# Editing a minibinder against a TlpA family reductase

The target is a TlpA family protein disulfide reductase from Bacteroidota.

Target sequence: MKKLFFIFTLCGFSMLLSAQPLFKNIVGQKAPALVVEKWLSKKPNTKGKFVIVDFWATWCAPCRQAIPHMNSISQKFKKDVVVIGLSSETEEKVKAMKNPTIDYFSAVDSRKTTQTVLEIRGIPNIMIINPKQRVVWQGHPMELTDQDIQKFIDDYKTKK

Starting binder sequence: QSADEYLYNSSRELFKKGKELAKKLKEEELIELIKKVKEKFEKWVEKNKDKYSKEQLKKIKEDFDQTLAYYFFYFSNLILQYKLEKLLQ

In silico complex, binder last:
């Protein structure tokens, strides 16, 4: 009886560990510094804009499939939003990917500095930062809608 | 619609529906959704296979399989998190 109860307790504990958050929730807090080893695009001017950081890698099929969605967001909201794809890979690895094309700002940080501070356990992952460097949203890029982004912009402008 | 467009649209629909089912703890419906998405992809491949080389088609199928496996584990983990929250609240 005691050994069987211990086995069930240990299995339950293992399920708790496997259910750990996929990233550190810092919504409402100041964003960590964005560490970039190299820009593959022009370095963006983020002054006065929302910043969407997409943590991705070329080996990640769901990350690649989100790129057309992020391209669309970048084009539609370019007046108010800067989109940055930040890969944990080398410049060489990212440049070798011919399809899909990234139409937004693109950078690499092979040391995973910002990704590690955010405790990101799985990609793709998005962090949205307002012009005052506050995190307003974190999640999966496919969860992010045009209405969500417009609401963040409108809420910021109204409270100013 | 191109392979890139198909995969994007399929992933977006899968994510939206899968997240709703996961929030409601509808594990059996989530498994059925995964099966339906795979069946639709197989039909799309059969209809479109002549537009692609064998190498391109292999890559498309590998990307789809990785994506489907990713979302299955993503939603399964999300269900476990919701169940845990209910147990501890």
């Amino acid at each position: 009886m005691k050994k069987l109860f211990f086995i069930f307790t240990l299995c339950g504990f293992s399920m708790l560990l496997s259910a750990q958050p996929l990233f550190k929730n810092i919504v409402g807090q100041k964003a960590p510094a964005l560490v970039v080893e190299k820009w593959l695009s022009k370095k963006p001017n983020t002054k006065g804009k929302f910043v969407i950081v997409d943590f991705w890698a070329t080996w990640c099929a769901p990350c690649r499939q989100a790129i057309p969605h992020m391209n669309s967001i970048s084009q539609k909201f370019k007046k108010d939003v800067v989109v940055i794809g930040l890969s944990s890979e080398t410049e060489e690895k990212v440049k070798a990917m011919k399809n899909p094309t990234i139409d937004y700002f693109s950078a690499v940080d092979s040391r995973k500095t910002t990704q590690t501070v955010l405790e990101i356990r799985g990609i793709p992952n998005i962090m949205i930062i307002n012009p005052k460097q506050r995190v307003v949203w974190q999640g999966h890029p496919m969860e992010l809608t045009d209405q969500d982004i417009q609401k963040f912009i409108d809420d910021y402008k109204t409270k100013k | 619609q191109s392979a890139d467009e198909y995969l994007y649209n399929s992933s977006r629909e899968l994510f939206k529906k899968g997240k709703e089912l996961a929030k409601k703890l509808k594990e059996e419906e989530l498994i059925e959704l995964i099966k339906k998405v795979k069946e639709k992809f197989e039909k799309w491949v059969e209809k479109n296979k002549d537009k692609y080389s064998k190498e391109q088609l292999k890559k498309i199928k590998e990307d789809f399989d990785q994506t489907l496996a990713y979302y299955f584990f993503y939603f399964s983990n999300l269900i476990l998190q919701y169940k845990l929250e209910k147990l501890l609240q």

All structures and binding changes here are computational predictions, with nothing measured at the bench.

## Helix 1 and the helix 3–4 junction

Round 1 changes N to Q at position 77 and Q to E at position 81. For this variant, predicted affinity holds steady. Binder Q81, in helix 4, hydrogen bonds to the backbone of target A19 and Q20, whereas E81 finds no lasting partner. The longer Q77 in helix 3 now bonds to the target Q20 backbone, which may compensate. The starting sequence remains the working design.

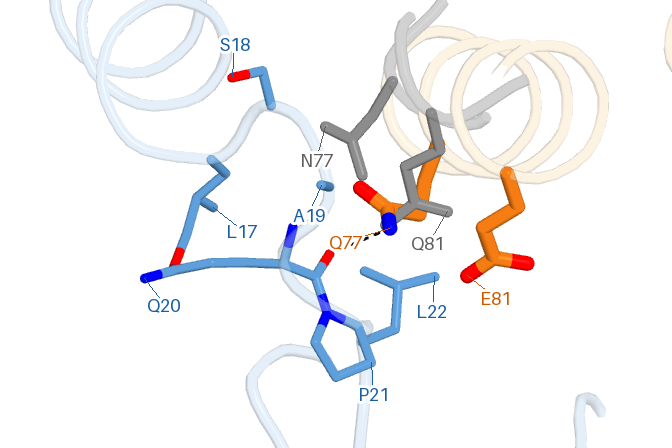
N to Q at position 77 and Q to E at position 81 near target S18, A19 and Q20, with old side chains gray, new ones orange and target residues blue. Dashes in these pictures mark polar contacts in a single prediction; a bond that most other predictions lack is treated as absent in the text.

Round 2 tries L to I at position 7, F to M at position 15, Q to K at position 66 and L to M at position 84. Were the binder to take these on, the expected result would be essentially unchanged binding. In helix 1, I7 still rests on target Q65, and M15 on target H140, M142 and E143. Binder K66 stays against target A61 but loses the glutamine's backbone hydrogen bonds, and position 84 remains out of contact. The edits are dropped.

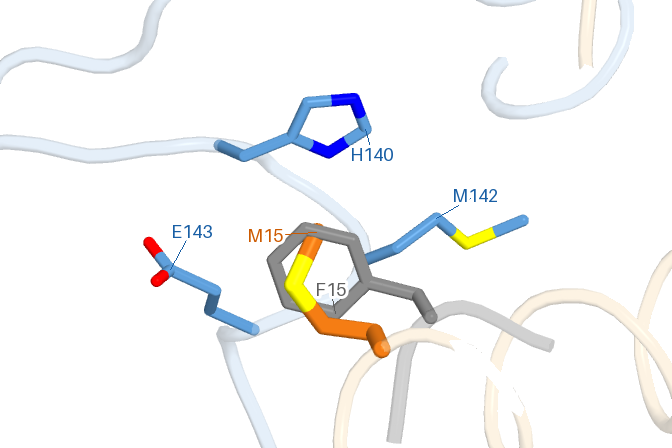
F to M at position 15, beside target H140, M142 and E143.

Round 3 pairs Y to F at position 8 with F to M at position 15. Going by the prediction, this probably improves binding. Without its hydroxyl, the ring at position 8 leaves target P68 but keeps target H69 and M142, while binder M15 inherits the old phenylalanine's partners.

Binder R12 gains hydrogen bonds to the backbone of target M142 and L144. Those also appear in round 2, so they cannot explain the gain by themselves, and neither edit is tested alone. Both enter the working design.

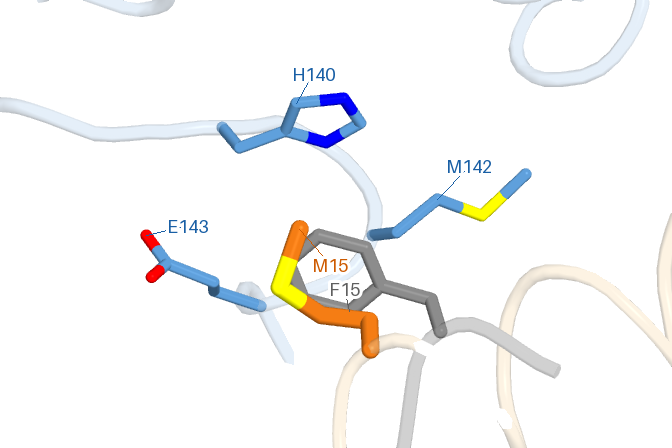
F to M at position 15, with target H140, M142 and E143 around it.

Round 4 makes D to N at position 4, M to Y at position 15 and V to I at position 37. These render the binder less potent in the prediction. Binder N4 only grazes target N99, and position 37, in helix 2, touches no target residue either way. Binder Y15 keeps the methionine's contacts and adds a hydrogen bond to target E143. However, binder Y74 loses its bond to that glutamate and binder K19 stops packing against it, so competition for one partner is a possible cause. Nothing is kept.

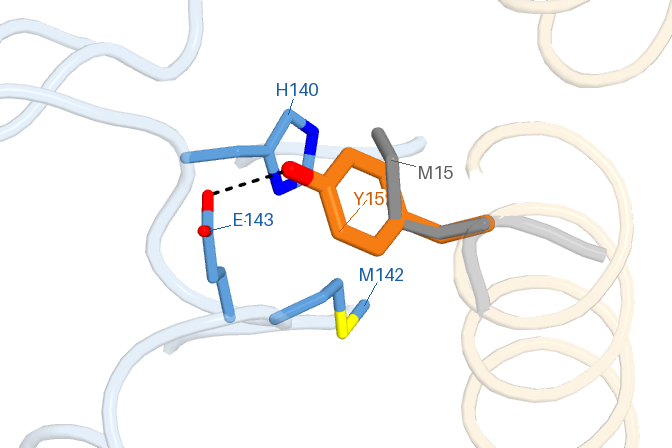
M to Y at position 15 near target H140, M142 and E143, with the old binder overlaid on the new pose.

## Helices 1 and 3 around target Q65 and E143

Round 5 combines D to N at position 4, S to F at position 11 and Y to R at position 74. With these in place, the modelled binder appears to outbind the working design. Binder N4 settles against target Q65, where the aspartate had no stable contact. Position 11 gives up its hydrogen bond to target Q65 and only brushes the surface. In helix 3, R74 swaps the tyrosine's packing on target L22 and H140, and its hydrogen bond to target E143, for a salt bridge with that glutamate.

The pose also shifts, bringing binder E5 onto target P68 and binder F8 onto target Q65 and A66. This reseating of helix 1 may matter as much as any single contact. All three edits carry forward.

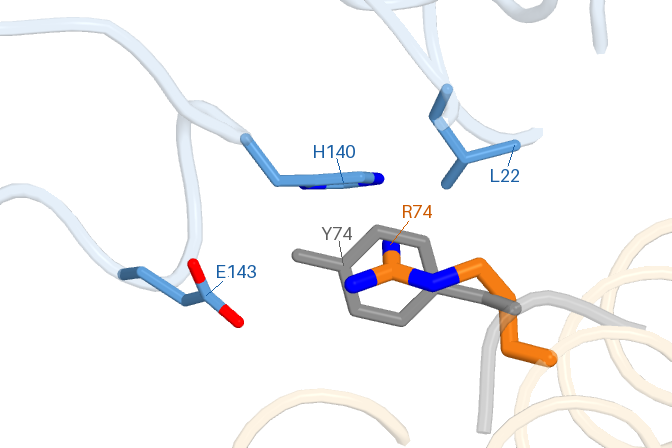
Y to R at position 74, beside target L22, H140 and E143.

Round 6 brings D to E at position 63, N to L at position 77 and L to F at position 80. The computed effect is strongly unfavorable for binding. Binder E63 preserves the contact with target A61 and the salt bridge to target R64. Binder L77 cannot make the asparagine's hydrogen bond to target S18, while F80 gains packing on target M15 and A19. Elsewhere, binder N4 leaves target Q65 and binder Q66 loses its bond to the target A61 backbone. Those losses may contribute, though they hardly explain so large a drop. The working design stands.

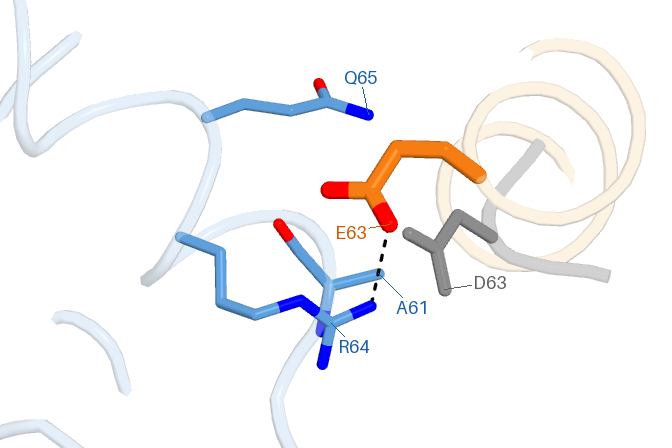
D to E at position 63, near target A61, R64 and Q65.

Round 7 changes E to R at position 5, R to F at position 12 and D to E at position 63. For this variant, predicted affinity declines sharply. In the working design, E5 rests on target P68, R12 bonds to the backbone of target M142 and L144, and D63 pairs with target R64. The variant cannot be placed reliably, so there are no new contacts to read, and it is discarded. Sharing E63 with round 6 makes the longer acid a suspect, without proving it responsible.

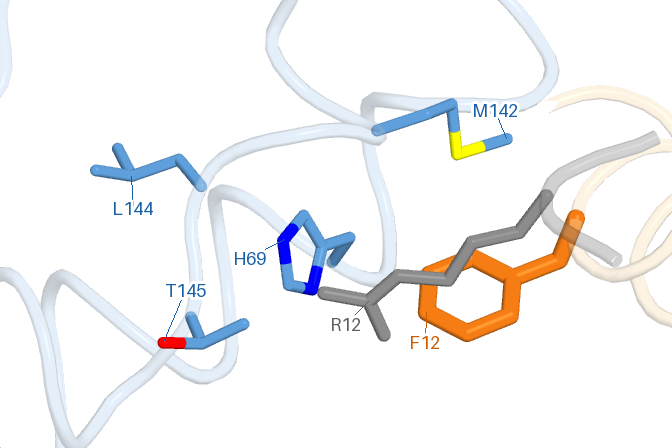
R to F at position 12, with target H69, M142, L144 and T145.

Round 8 tries F to T at position 8, K to R at position 19, T to H at position 67 and Y to V at position 70. Were the binder to adopt them, the predicted result would be a large loss of binding. Again, no trustworthy pose emerges. Binder F8 had covered target Q65, A66, H69 and M142, and binder Y70 had both packed and bonded with target H140. Small branched side chains plausibly cannot replace those rings. The salt bridge from binder K19 to target E143 and the bond from binder T67 to target Q65 are also at stake, so the cause stays open. None of the edits is kept.

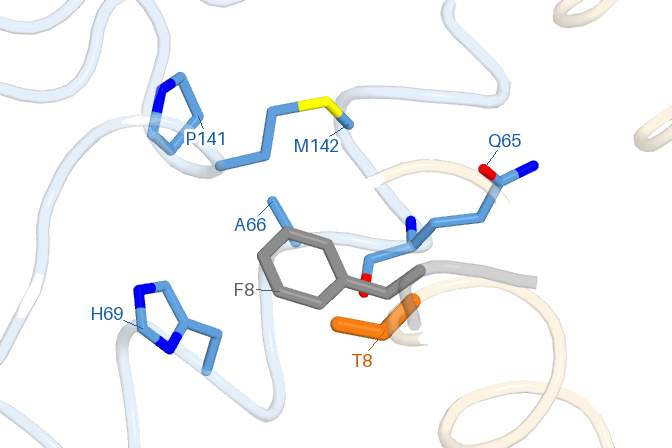
F to T at position 8 near target Q65, A66, H69 and M142, with the variant overlaid on the earlier design's pose.

## The loop and the contact helices

Round 9 is I to M at position 79, which probably makes no difference to predicted binding. Neither side chain engages the target from this loop after helix 3. The salt bridge between binder R74 and target E143 disappears at no evident cost, suggesting it is dispensable. The working design keeps I79.

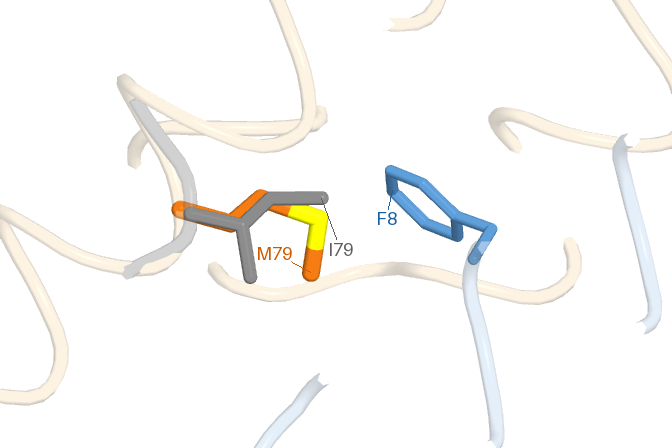
I to M at position 79 with the target's F8, the old binder overlaid on the new pose.

Round 10 makes L to H at position 7 and R to Y at position 12. The pair is predicted to render the binder less potent. Binder H7 adds a hydrogen bond to the existing contact with target Q65. Binder Y12 still lies against target M142 but lacks the arginine's backbone bonds. The pose moves, taking binder N4 and F8 off target Q65 and binder E5 off target P68. That undoes much of the seating gained in round 5, which may outweigh the new bond. Both edits are dropped.

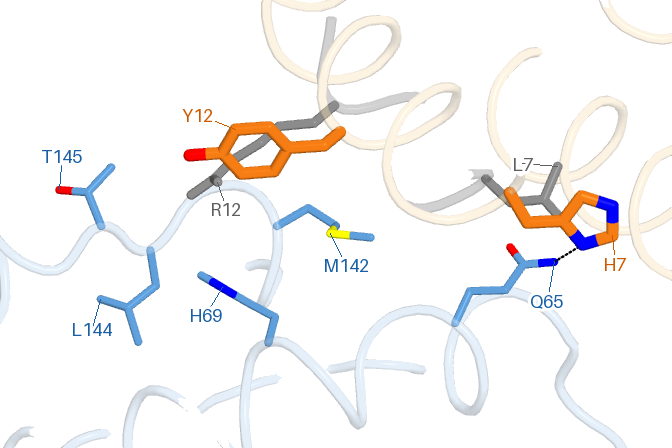
R to Y at position 12 and L to H at position 7, near target Q65, H69, M142 and L144.

Round 11 is F to A at position 72. With it in place, the binder appears to match the working design in predicted affinity. Neither residue has a persistent target contact from this spot on helix 3, which likely explains why a whole ring can go. The working design retains F72.

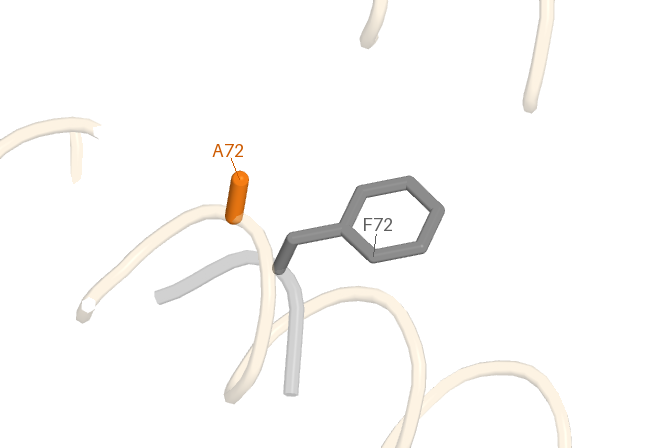
F to A at position 72, with no target residue close enough to draw.

Round 12 brings Q to E at position 66, N to T at position 77 and L to Y at position 80. The computed effect is neutral for binding. Binder E66 packs and bonds with target A61 as the glutamine does. Binder T77 trades the hydrogen bond to target S18 for contact with target M15, and binder Y80 spreads over target G12, F13 and L16. Extra contact with the target's hydrophobic N-terminal stretch brings no net gain here, and the edits are set aside.

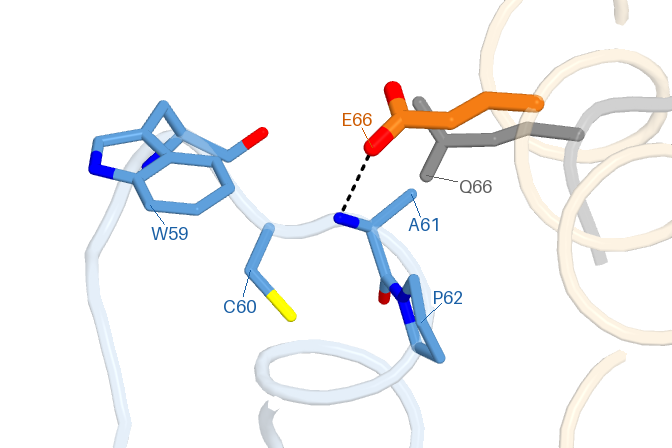
Q to E at position 66, beside target W59, C60, A61 and P62.

## Helices 1 and 2

Round 13 is M to Y at position 15 alone. For this variant, predicted affinity improves. Where the methionine touches target M142, the tyrosine lies against target E143 and hydrogen bonds to it. A ring tipped with a hydroxyl plausibly suits a glutamate, covering its carbon stem while offering the carboxylate a donor. Y15 joins the working design.

The same edit belongs to the weaker variant of round 4, which has S11, I37 and Y74 where this binder has F11, V37 and R74. Either its value depends on those surroundings, or the accompanying edits mask it there.

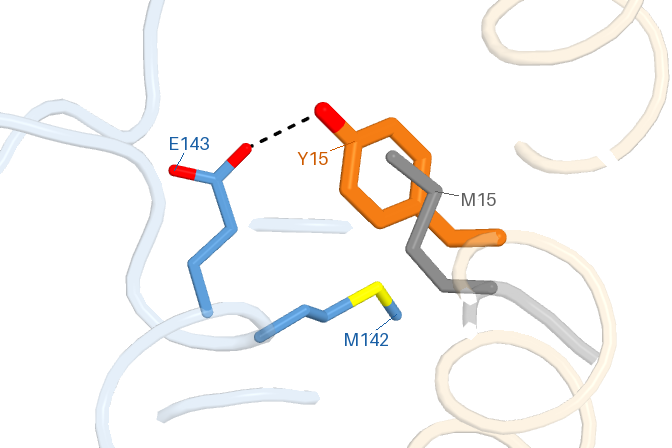
M to Y at position 15, beside target M142 and E143.

Round 14 is K to R at position 38. Were the binder to take it on, no real change in binding would be expected. This helix 2 position keeps its positive charge and stays clear of the target with either residue. K38 remains.

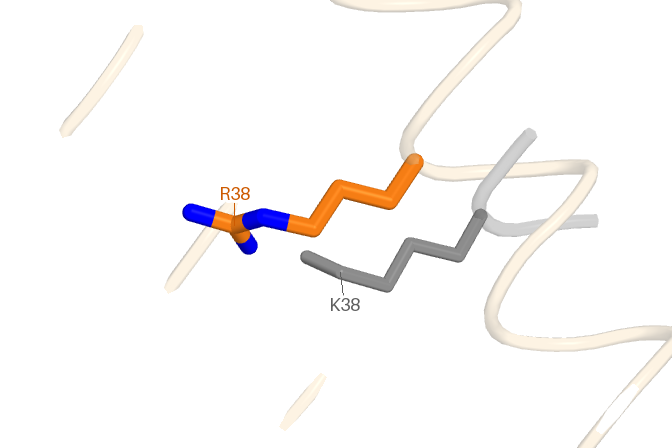
K to R at position 38, with no target residue near enough to show.

## The face opposite target Q65

Round 15 combines T to S at position 67, F to L at position 75, I to M at position 79 and L to P at position 80. As modelled, the set probably improves binding. Binder S67 retains the hydrogen bond to target Q65 but, lacking the methyl group, no longer packs there. Positions 75 and 79 remain out of contact, while P80, at the start of helix 4, picks up target L17.

The pose shifts and binder Y71 lands on target P62 and H140. Meanwhile, binder R12 loses its bonds to the target backbone and binder Y15 its bond to target E143, so those bonds seem not to be essential. Closer aromatic packing may repay them, but no edit can be singled out. All four carry forward.

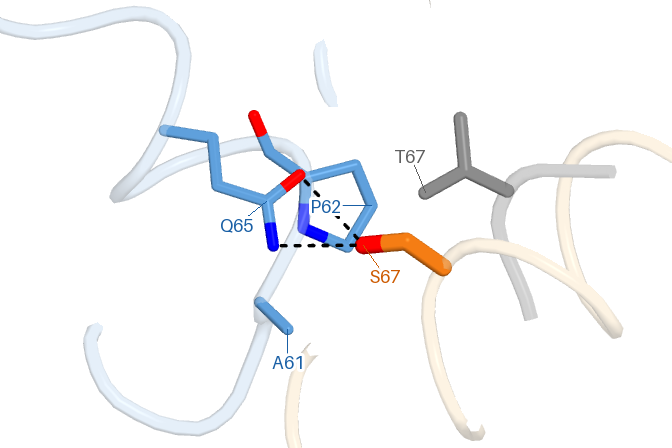
T to S at position 67, near target A61, P62 and Q65.

Round 16 is N to Q at position 4, which renders the binder less potent in the prediction. Binder N4 touches only target Q65. The longer Q4 also reaches target R64 and P100 and bonds to the target Q65 backbone. These richer contacts do not explain the decline, though the accompanying shift in pose might. N4 stays.

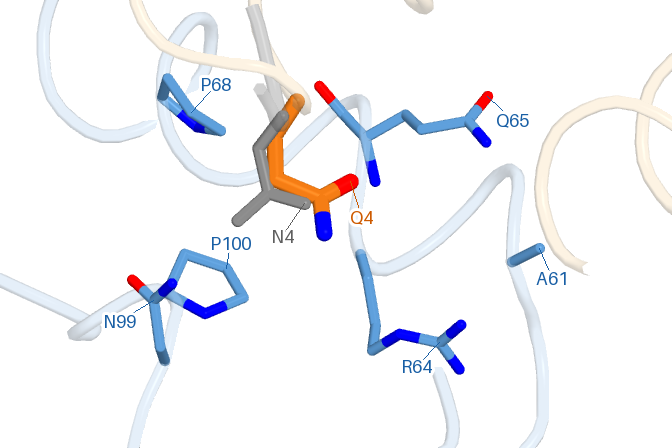
N to Q at position 4, near target R64, Q65, N99 and P100.

## The whole interface

The best design is the one from round 15, with a confidently modelled interface and much better predicted binding than the start.

Final binder sequence: QSANEYLFNSFRELYKKGKELAKKLKEEELIELIKKVKEKFEKWVEKNKDKYSKEQLKKIKEDFDQSLAYYFFRLSNLMPQYKLEKLLQ

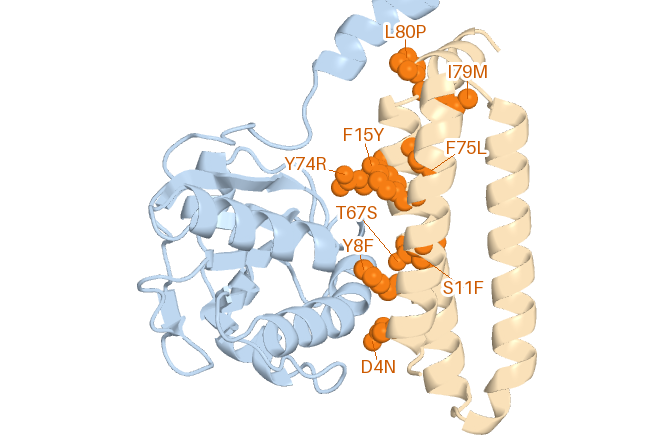
The final complex, with the target pale blue, the binder pale orange and side chains that differ from the start as orange spheres.

The predictions favor an interface carried by binder helices 1 and 3. On helix 1, they favor a short amide at position 4 and an aliphatic residue at 7 against target Q65, with phenylalanine at 8 reaching from there to target H69 and M142. Around target M142 and E143, the favored set is arginine at 12, tyrosine at 15 and a positive charge at 19.

On helix 3, the favored arrangement has aspartate at 63 opposite target R64, a polar side chain at 66 against target A61 and a small hydroxyl at 67 for target Q65. Tyrosines at 70 and 71 cover target P62 and H140, with arginine at 74 alongside. Most of these preferences are inferred from contacts and grouped edits; only those at positions 4 and 15 are isolated.

The predictions argue against lengthening position 4 and, less certainly, against lengthening 63, putting a ring at 12 or shrinking the rings at 8 and 70. Single edits away from the contact face change little. Added contacts are no guarantee of better predicted binding, so judge each edit by how both helices sit afterward.